The target is ClpS, an adapter protein of the ATP-dependent Clp protease, from a cyanobacterium. Its site is a helical surface that mixes greasy and polar side chains, and the binder is a nanobody. All structures and binding effects here are computed by a model, not measured.

Target sequence: MSTQVINKPDTKSNTKRRHDPGYKVLLHNDSYNTMEYVVQVLMETVSLSEPQAVSVMMETHQTGVGLVTTCALEHAEFYCESLKSRGLTSTIEPAE

Starting nanobody: EVQLVESGGGLVQAGGSLRLSCVASGILDSNHPLAWYRQPPGNERDWVATITVEGTFYADSVKGRFTVSRDNAKNTLYLQMNSLEPEDTATYYCWDFSRKIWGQGTLVTVSS

Computed backbone of the complex, before any changes:
Amino acid sequence: MSTQVINKPDTKSNTKRRHDPGYKVLLHNDSYNTMEYVVQVLMETVSLSEPQAVSVMMETHQTGVGLVTTCALEHAEFYCESLKSRGLTSTIEPAE
Amino acid sequence: EVQLVESGGGLVQAGGSLRLSCVASGILDSNHPLAWYRQPPGNERDWVATITVEGTFYADSVKGRFTVSRDNAKNTLYLQMNSLEPEDTATYYCWDFSRKIWGQGTLVTVSS
Repeated sequence: MSTQVINKPDTKSNTKRRHDPGYKVLLHNDSYNTMEYVVQVLMETVSLSEPQAVSVMMETHQTGVGLVTTCALEHAEFYCESLKSRGLTSTIEPAE
Repeated sequence: EVQLVESGGGLVQAGGSLRLSCVASGILDSNHPLAWYRQPPGNERDWVATITVEGTFYADSVKGRFTVSRDNAKNTLYLQMNSLEPEDTATYYCWDFSRKIWGQGTLVTVSS
């Protein structure tokens, strides 16, 4: 089997929605949090690698908004709430 | 253990140029984000520039005048500073995001 998987290999709730581009998780600039803290939180809560986290933090700082990741709605909502719980400003929006 | 050593600071006239170096004693790889910060006399340490695998980023006050670069074969981070102004006077530090370490700093003094 590769295994695979359990008995939900192609959950239909999502069959046509598999063409769905997902949701962007956005980070917004603030003047309160240090660059180092933002990097730490991104790595801990969204599991970004350090280079990814630094790049997101830098984009956010330079442009006002950075793209953290794009994922399914439920994960995007979870990441957004986790970032907010750590004191960052985050929103989600449809990828298209 | 990695150590960072900055060099290249000194006294320079306004409008001049200076290149700073930061040599790491350990191995750096290409996805190792590094930054320059500076601390003006009597002030807090301010971010200057960052280099990542995805690109380079600059504080507004130095954009267009400073260029950050790296030579991974030499484990060295550079800061090319052009069109220097007295407000650029500071001790310049390199920062390693991965290891969370600072160098000891190199003093840049820009006189009018």

Numbering runs sequentially along each chain, not by an antibody scheme. Mutations always refer to the nanobody, and each candidate is built from and compared with the running best, initially the starting design.

What does p.Asn31Ile + p.Phe97Tyr do, given that Asn31 in CDR1 grazes target Pro51 and Phe97 in CDR3 rests on target Val54 and Met57? Computed binding goes down. The model cannot place this candidate reliably, so its contacts are unknown. Tyrosine may bring a polar hydroxyl into a greasy patch, though the other mutation could also be responsible.

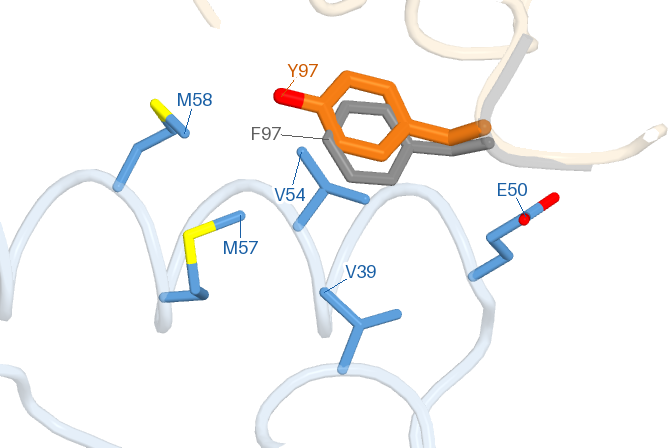
Close-up of p.Phe97Tyr near target Val54 and Met57, with the old side chain gray, the new one orange and target residues blue. In every panel, a dashed line is a polar contact in that particular model; a bond that most other predictions lack is treated as absent in the text.

In CDR2, Glu54 lies against target Ser55, while Ser98 in CDR3 hydrogen-bonds to target Glu50, partly through backbone. How does p.Glu54Leu + p.Ser98Lys fare? It is a predicted loss, with no dependable pose. Lysine might seem a natural partner for glutamate, but its long chain may be unable to reproduce serine's close hydrogen bonding.

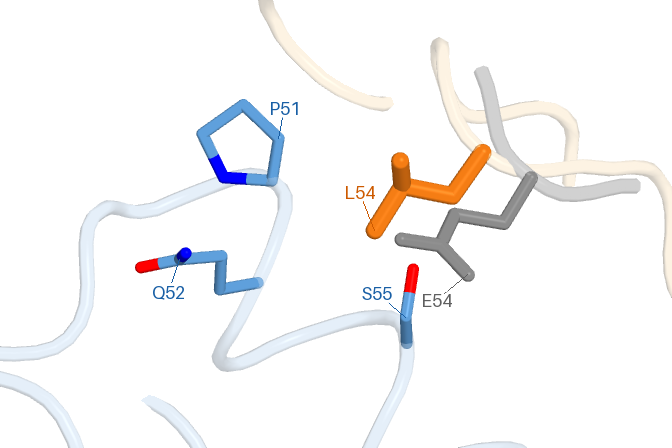
The p.Glu54Leu mutation beside target Pro51, Gln52 and Ser55.

What happens with p.Pro33Leu + p.Ser98Lys, which alters a CDR1 proline touching target Glu50 and Val54 along with the serine bonded to that glutamate? The calculation disfavors it, and no clear binding mode emerges. Lys98 is a shared suspect with the previous candidate, but removing proline could also loosen CDR1.

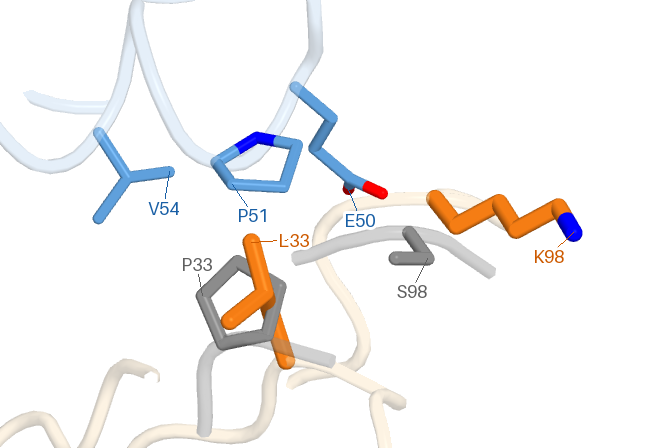
Both p.Pro33Leu and p.Ser98Lys, with target Glu50, Pro51 and Val54.

Thr50 in CDR2 sits against target Met58, and Phe97 covers target Val54 and Met57. What follows from p.Thr50Ala + p.Phe97Ile? By the model, this candidate is less likely to bind, and its position is uncertain. Both replacements are smaller, so they may leave hydrophobic target surface poorly covered.

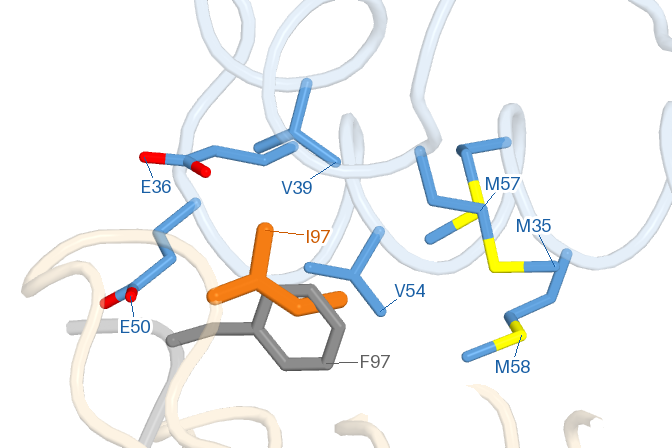
A view of p.Phe97Ile among target residues including Val54, Met57 and Met58.

How does the model treat p.Pro33Ile + p.Phe57Leu, where the proline meets target Glu50 and Val54 and the CDR2 phenylalanine lies on target Met58 and Gln62? Computed binding falls, without a trustworthy pose. Both replacements are hydrophobic, which suggests that greasiness cannot stand in for proline's rigidity, a flat aromatic face, or both.

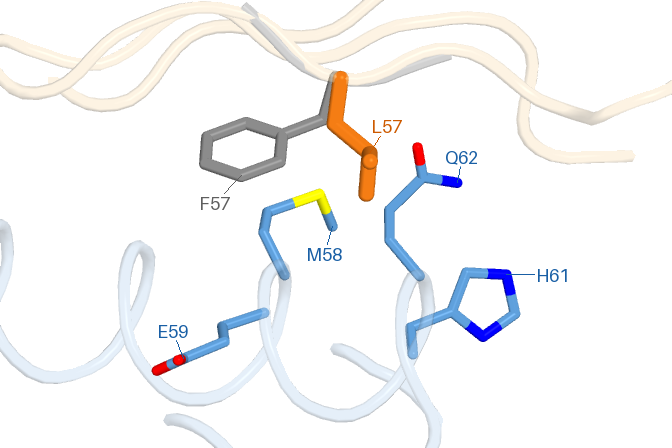
The p.Phe57Leu variant overlaid on the earlier pose, near target Met58 and Gln62.

What comes of p.Phe57Tyr + p.Phe97Trp, which changes the ring on target Met58 and Gln62 and the ring on target Val54 and Met57? The result is a large predicted gain, and this becomes the running best. Tyr57 keeps the same partners, while Trp97 holds its old ones and extends to target Met35, Glu36 and Val39. Elsewhere, the nanobody's Lys100 forms a salt bridge with target Glu50, although its Thr52 loses a hydrogen bond to target Ser55 and its Trp95 eases off target Glu36. Tryptophan's broader ring plausibly fills the hydrophobic patch better, but the two mutations are not tested separately.

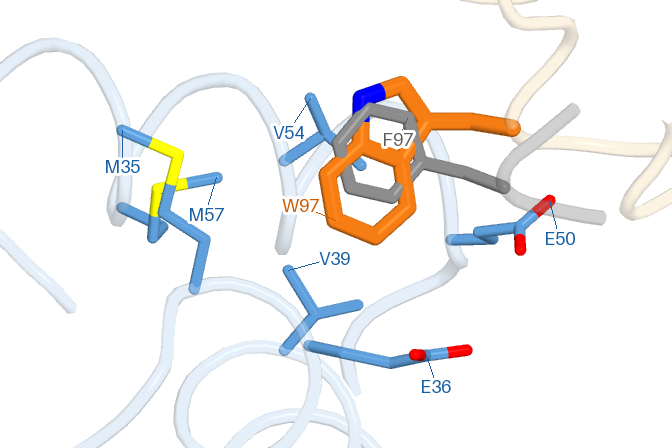
Shown is p.Phe97Trp with target Met35, Glu36, Val39, Glu50, Val54 and Met57.

Thr50 touches target Met58, and Tyr58 in CDR2 makes a backbone hydrogen bond to target Gln62. What is the effect of p.Thr50Ile + p.Tyr58Phe? It brings a predicted loss. Both positions retain those contacts, and new packing appears between nanobody Pro33 and target Glu50, nanobody Trp47 and target Gln62, and nanobody Thr52 and target Val54. However, Tyr57 comes away from target Gln62. The bulkier isoleucine may shift its neighbors, though the contacts do not clearly explain the result.

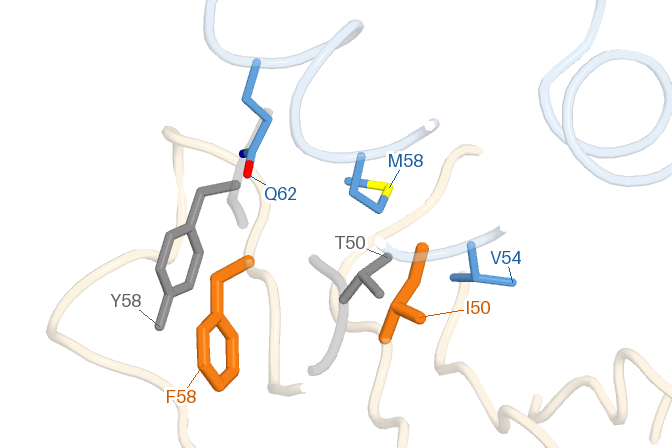
The pair p.Thr50Ile + p.Tyr58Phe alongside target Val54, Met58 and Gln62.

What about p.Asn31Ser + p.Tyr57Arg, replacing an asparagine that brushes target Pro51 and the tyrosine lying on target Met58 and Gln62? Computed binding drops sharply, and the model settles on no reliable arrangement. Since Asn31 makes so little contact, the likelier cause is trading a ring that suits methionine for a flexible, charged chain.

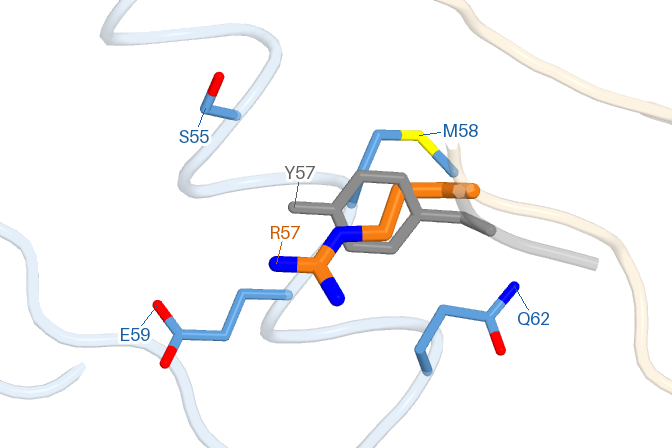
Close-up of p.Tyr57Arg with target Ser55, Met58, Glu59 and Gln62.

Glu54 leans on target Ser55, and Tyr57 on target Met58 and Gln62. Where does p.Glu54Tyr + p.Tyr57Gln lead? It is strongly disfavored by the calculation, and the pose is unresolved. Glutamine can form hydrogen bonds but offers methionine little nonpolar surface, and a ring added at position 54 apparently does not compensate.

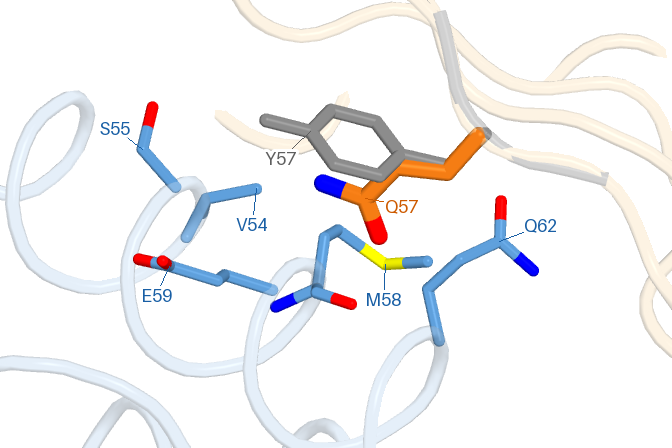
The p.Tyr57Gln variant superimposed on the earlier pose, by target Met58, Glu59 and Gln62.

How does p.Glu54Ser + p.Trp97Ile compare, changing the neighbor of target Ser55 and the tryptophan that spans target Met35, Glu36, Val39, Val54 and Met57? The model finds it much less likely to bind and cannot position it with confidence. Isoleucine is hydrophobic but probably too small to bridge that patch, in line with its earlier appearance at position 97.

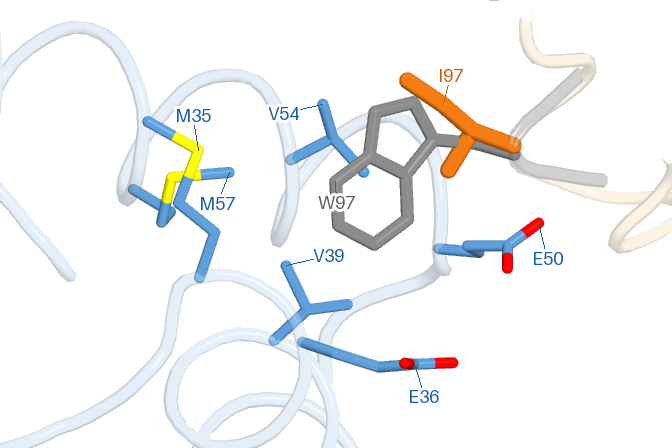
An overlay of p.Trp97Ile on the earlier pose, with target residues including Met35, Val39, Val54 and Met57.

Thr56 in CDR2 only skims target Gln62, whereas Tyr57 lies against both that residue and target Met58. What does p.Thr56Leu + p.Tyr57Arg yield? A large predicted loss follows, with no dependable contacts to read. Arg57 has now fared badly with different partner mutations, which strengthens the inference that the aromatic ring matters.

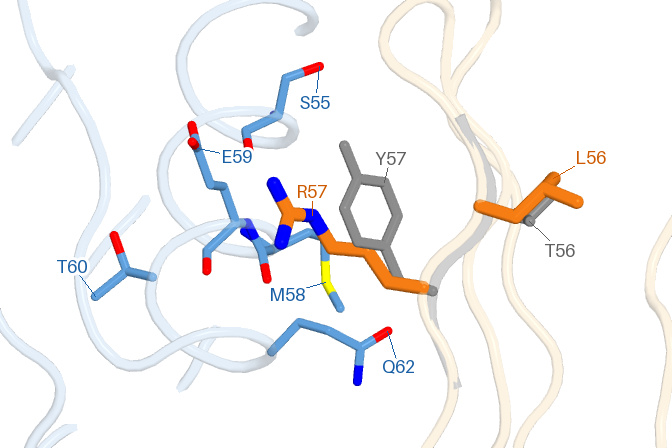
The p.Thr56Leu + p.Tyr57Arg variant placed on the earlier pose, near target Met58, Glu59 and Gln62.

What is the outcome of p.Asn31Phe + p.Thr50Trp, at positions that respectively graze target Pro51 and press on target Met58? Computed binding goes far down, and the placement is uncertain. Tryptophan may crowd the space beside the methionine. With alanine and isoleucine also appearing in losses, position 50 may suit threonine's size, though none of these mutations is tested alone.

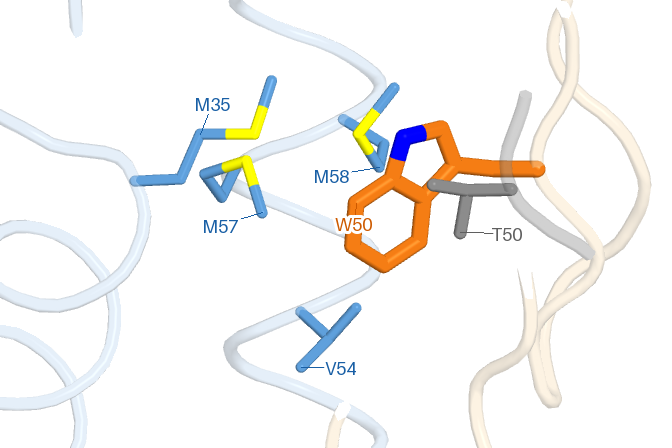
A view of p.Thr50Trp with target Met35, Val54, Met57 and Met58.

And p.Glu54Tyr + p.Tyr57Val, which again alters the contact with target Ser55 and the ring over target Met58 and Gln62? The calculation heavily disfavors this candidate and gives no firm pose. Valine is nonpolar but probably too short to cover what tyrosine does. Tyr54, present in another large loss, may contribute too.

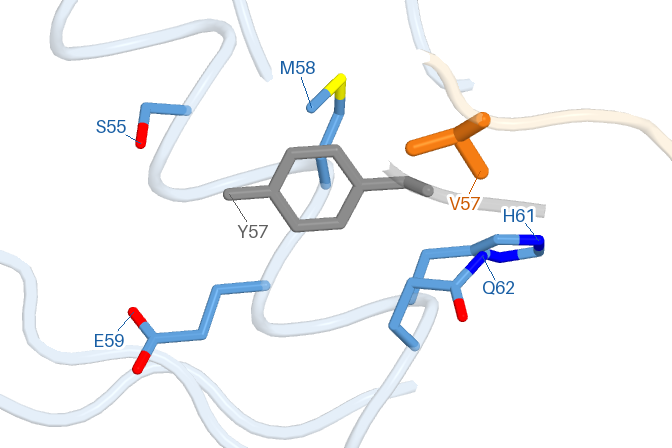
Shown is p.Tyr57Val beside target Met58, His61 and Gln62.

Tyr57 covers target Met58 and Gln62, and Trp97 covers the patch around target Met35, Val39 and Val54. What does p.Tyr57Leu + p.Trp97Glu produce? It gives a predicted loss, and the nanobody docks differently. Leu57 now meets target Met35 and Glu36, while Glu97 lies against target Met58, Glu59 and Gln62 and hydrogen-bonds to the backbone of that Glu59. A charge is probably unwelcome in the greasy patch, and the new contacts belong to another, less favored arrangement.

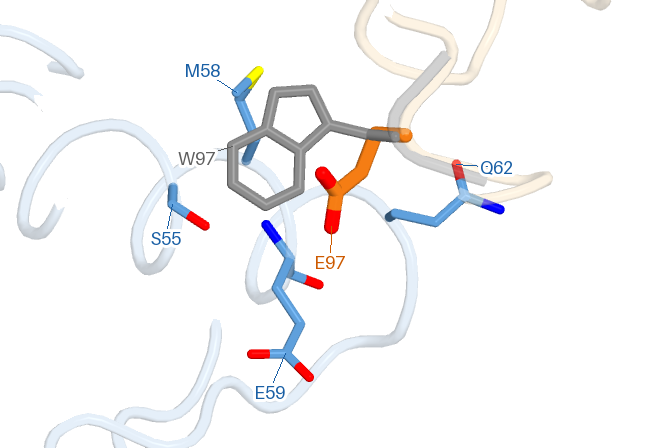
Close-up of p.Trp97Glu with target Ser55, Met58, Glu59 and Gln62, the old binder overlaid on the new pose.

How does p.Tyr58Phe + p.Trp97Tyr turn out, given Tyr58's backbone bond to target Gln62 and Trp97's reach from target Met35 to Met57? By the model, binding becomes far less likely, and no credible pose remains. Phe58 preserved the backbone bond earlier, so suspicion falls mainly on Tyr97. Its smaller ring and polar tip may fit poorly, suggesting that aromaticity alone is insufficient here.

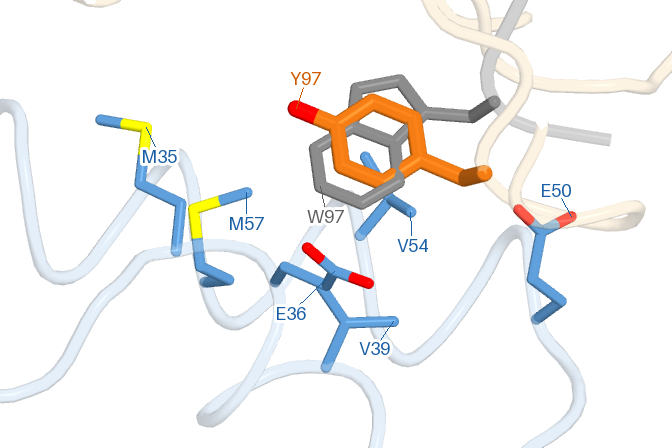
The p.Trp97Tyr mutation among target Met35, Glu36, Val39, Glu50, Val54 and Met57.

Neither Leu28 in CDR1 nor Gly55 in CDR2 makes steady contact with the target. What does p.Leu28Ile + p.Gly55Thr do? Computed binding goes up, making this the running best. Ile28 still has no steady partner, and Thr55 just brushes target Glu59. So little contact does not explain the gain, although these branched residues might steady their loops.

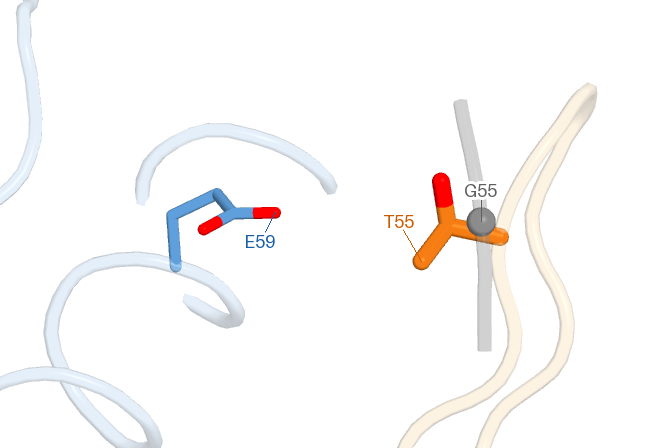
A view of p.Gly55Thr and target Glu59.

In CDR3, Trp95 lightly touches target Glu36, and Lys100 forms a salt bridge with target Glu50. What results from p.Trp95Asp + p.Lys100Arg? There is a large predicted loss, and the model cannot seat the nanobody reliably. Arginine conserves the positive charge, so aspartate is the stronger suspect: it puts an acid near target Glu36 and removes a ring that may support the loop.

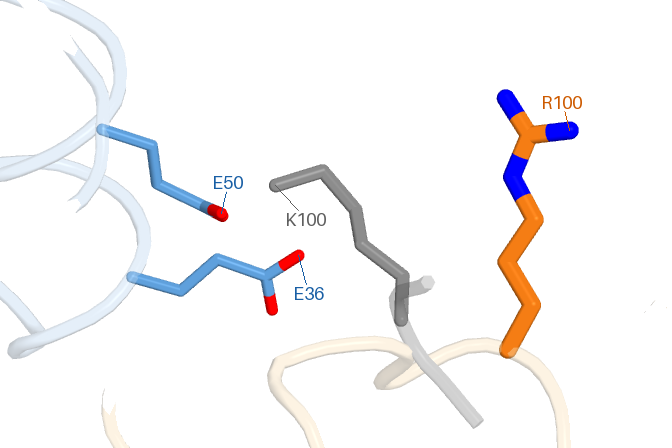
The p.Lys100Arg variant set onto the earlier pose, with target Glu36 and Glu50.

Thr52 in CDR2 makes only glancing contact with target Val54 and Ser55, and Tyr58 has its backbone bond to target Gln62. How does p.Thr52Val + p.Tyr58Leu fare? The calculation favors it, and it becomes the running best. Val52 nestles against target Pro51 and Val54, while Leu58 keeps the backbone bond, which needs no particular side chain. Swapping threonine's hydroxyl for a methyl plausibly suits those nonpolar neighbors, though leucine may share the credit.

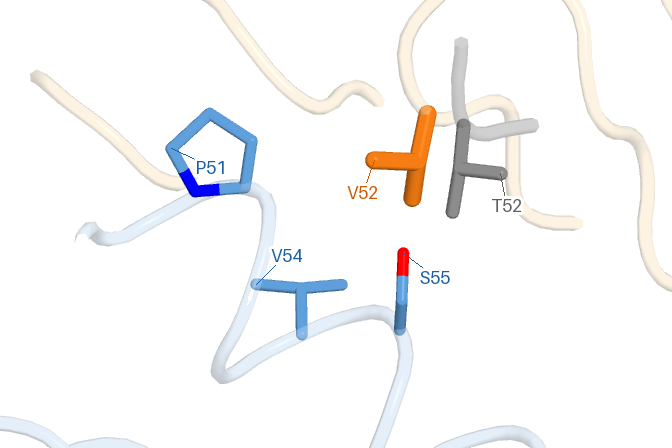
Close-up of p.Thr52Val with target Pro51, Val54 and Ser55.

That candidate is the overall best, carrying p.Leu28Ile + p.Thr52Val + p.Gly55Thr + p.Phe57Tyr + p.Tyr58Leu + p.Phe97Trp. Its computed binding is far above that of the starting design, and its interface is modelled with confidence.

Final nanobody: EVQLVESGGGLVQAGGSLRLSCVASGIIDSNHPLAWYRQPPGNERDWVATIVVETTYLADSVKGRFTVSRDNAKNTLYLQMNSLEPEDTATYYCWDWSRKIWGQGTLVTVSS

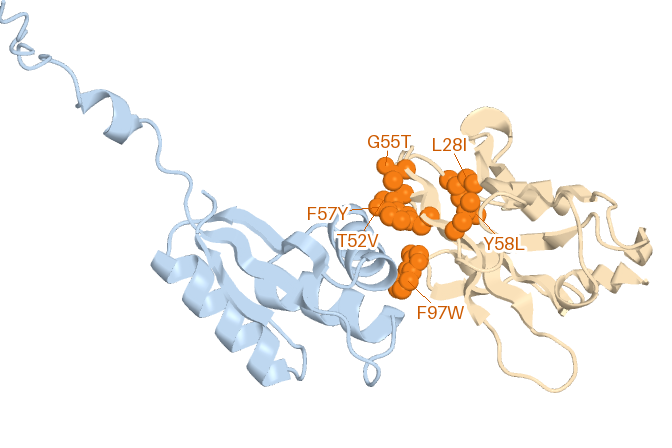
The whole final complex, with the target pale blue, the nanobody pale orange and side chains that differ from the start as orange spheres.

The predictions favor a binder that covers this target's hydrophobic helical surface with well-fitted side chains. They point to tryptophan at nanobody position 97, spanning target Met35, Glu36, Val39, Val54 and Met57, and an aromatic ring at 57, tyrosine in the best design, over target Met58 and Gln62. The nanobody's framework Trp47 meets target Met35, Met58 and His61, and its compact Thr50 also rests on target Met58. Small nonpolar residues, Pro33 and Val52, suit target Pro51 and Val54.

The favored polar contacts are hydrogen bonds from nanobody Ser98 and a salt bridge from Lys100, all to target Glu50, plus the backbone bond from position 58 to target Gln62. Although every mutation comes paired with another, the predictions argue against smaller or charged residues at 97, nonaromatic ones at 57, resizing Thr50, replacing Pro33, lysine at 98, and an acid at 95 near target Glu36.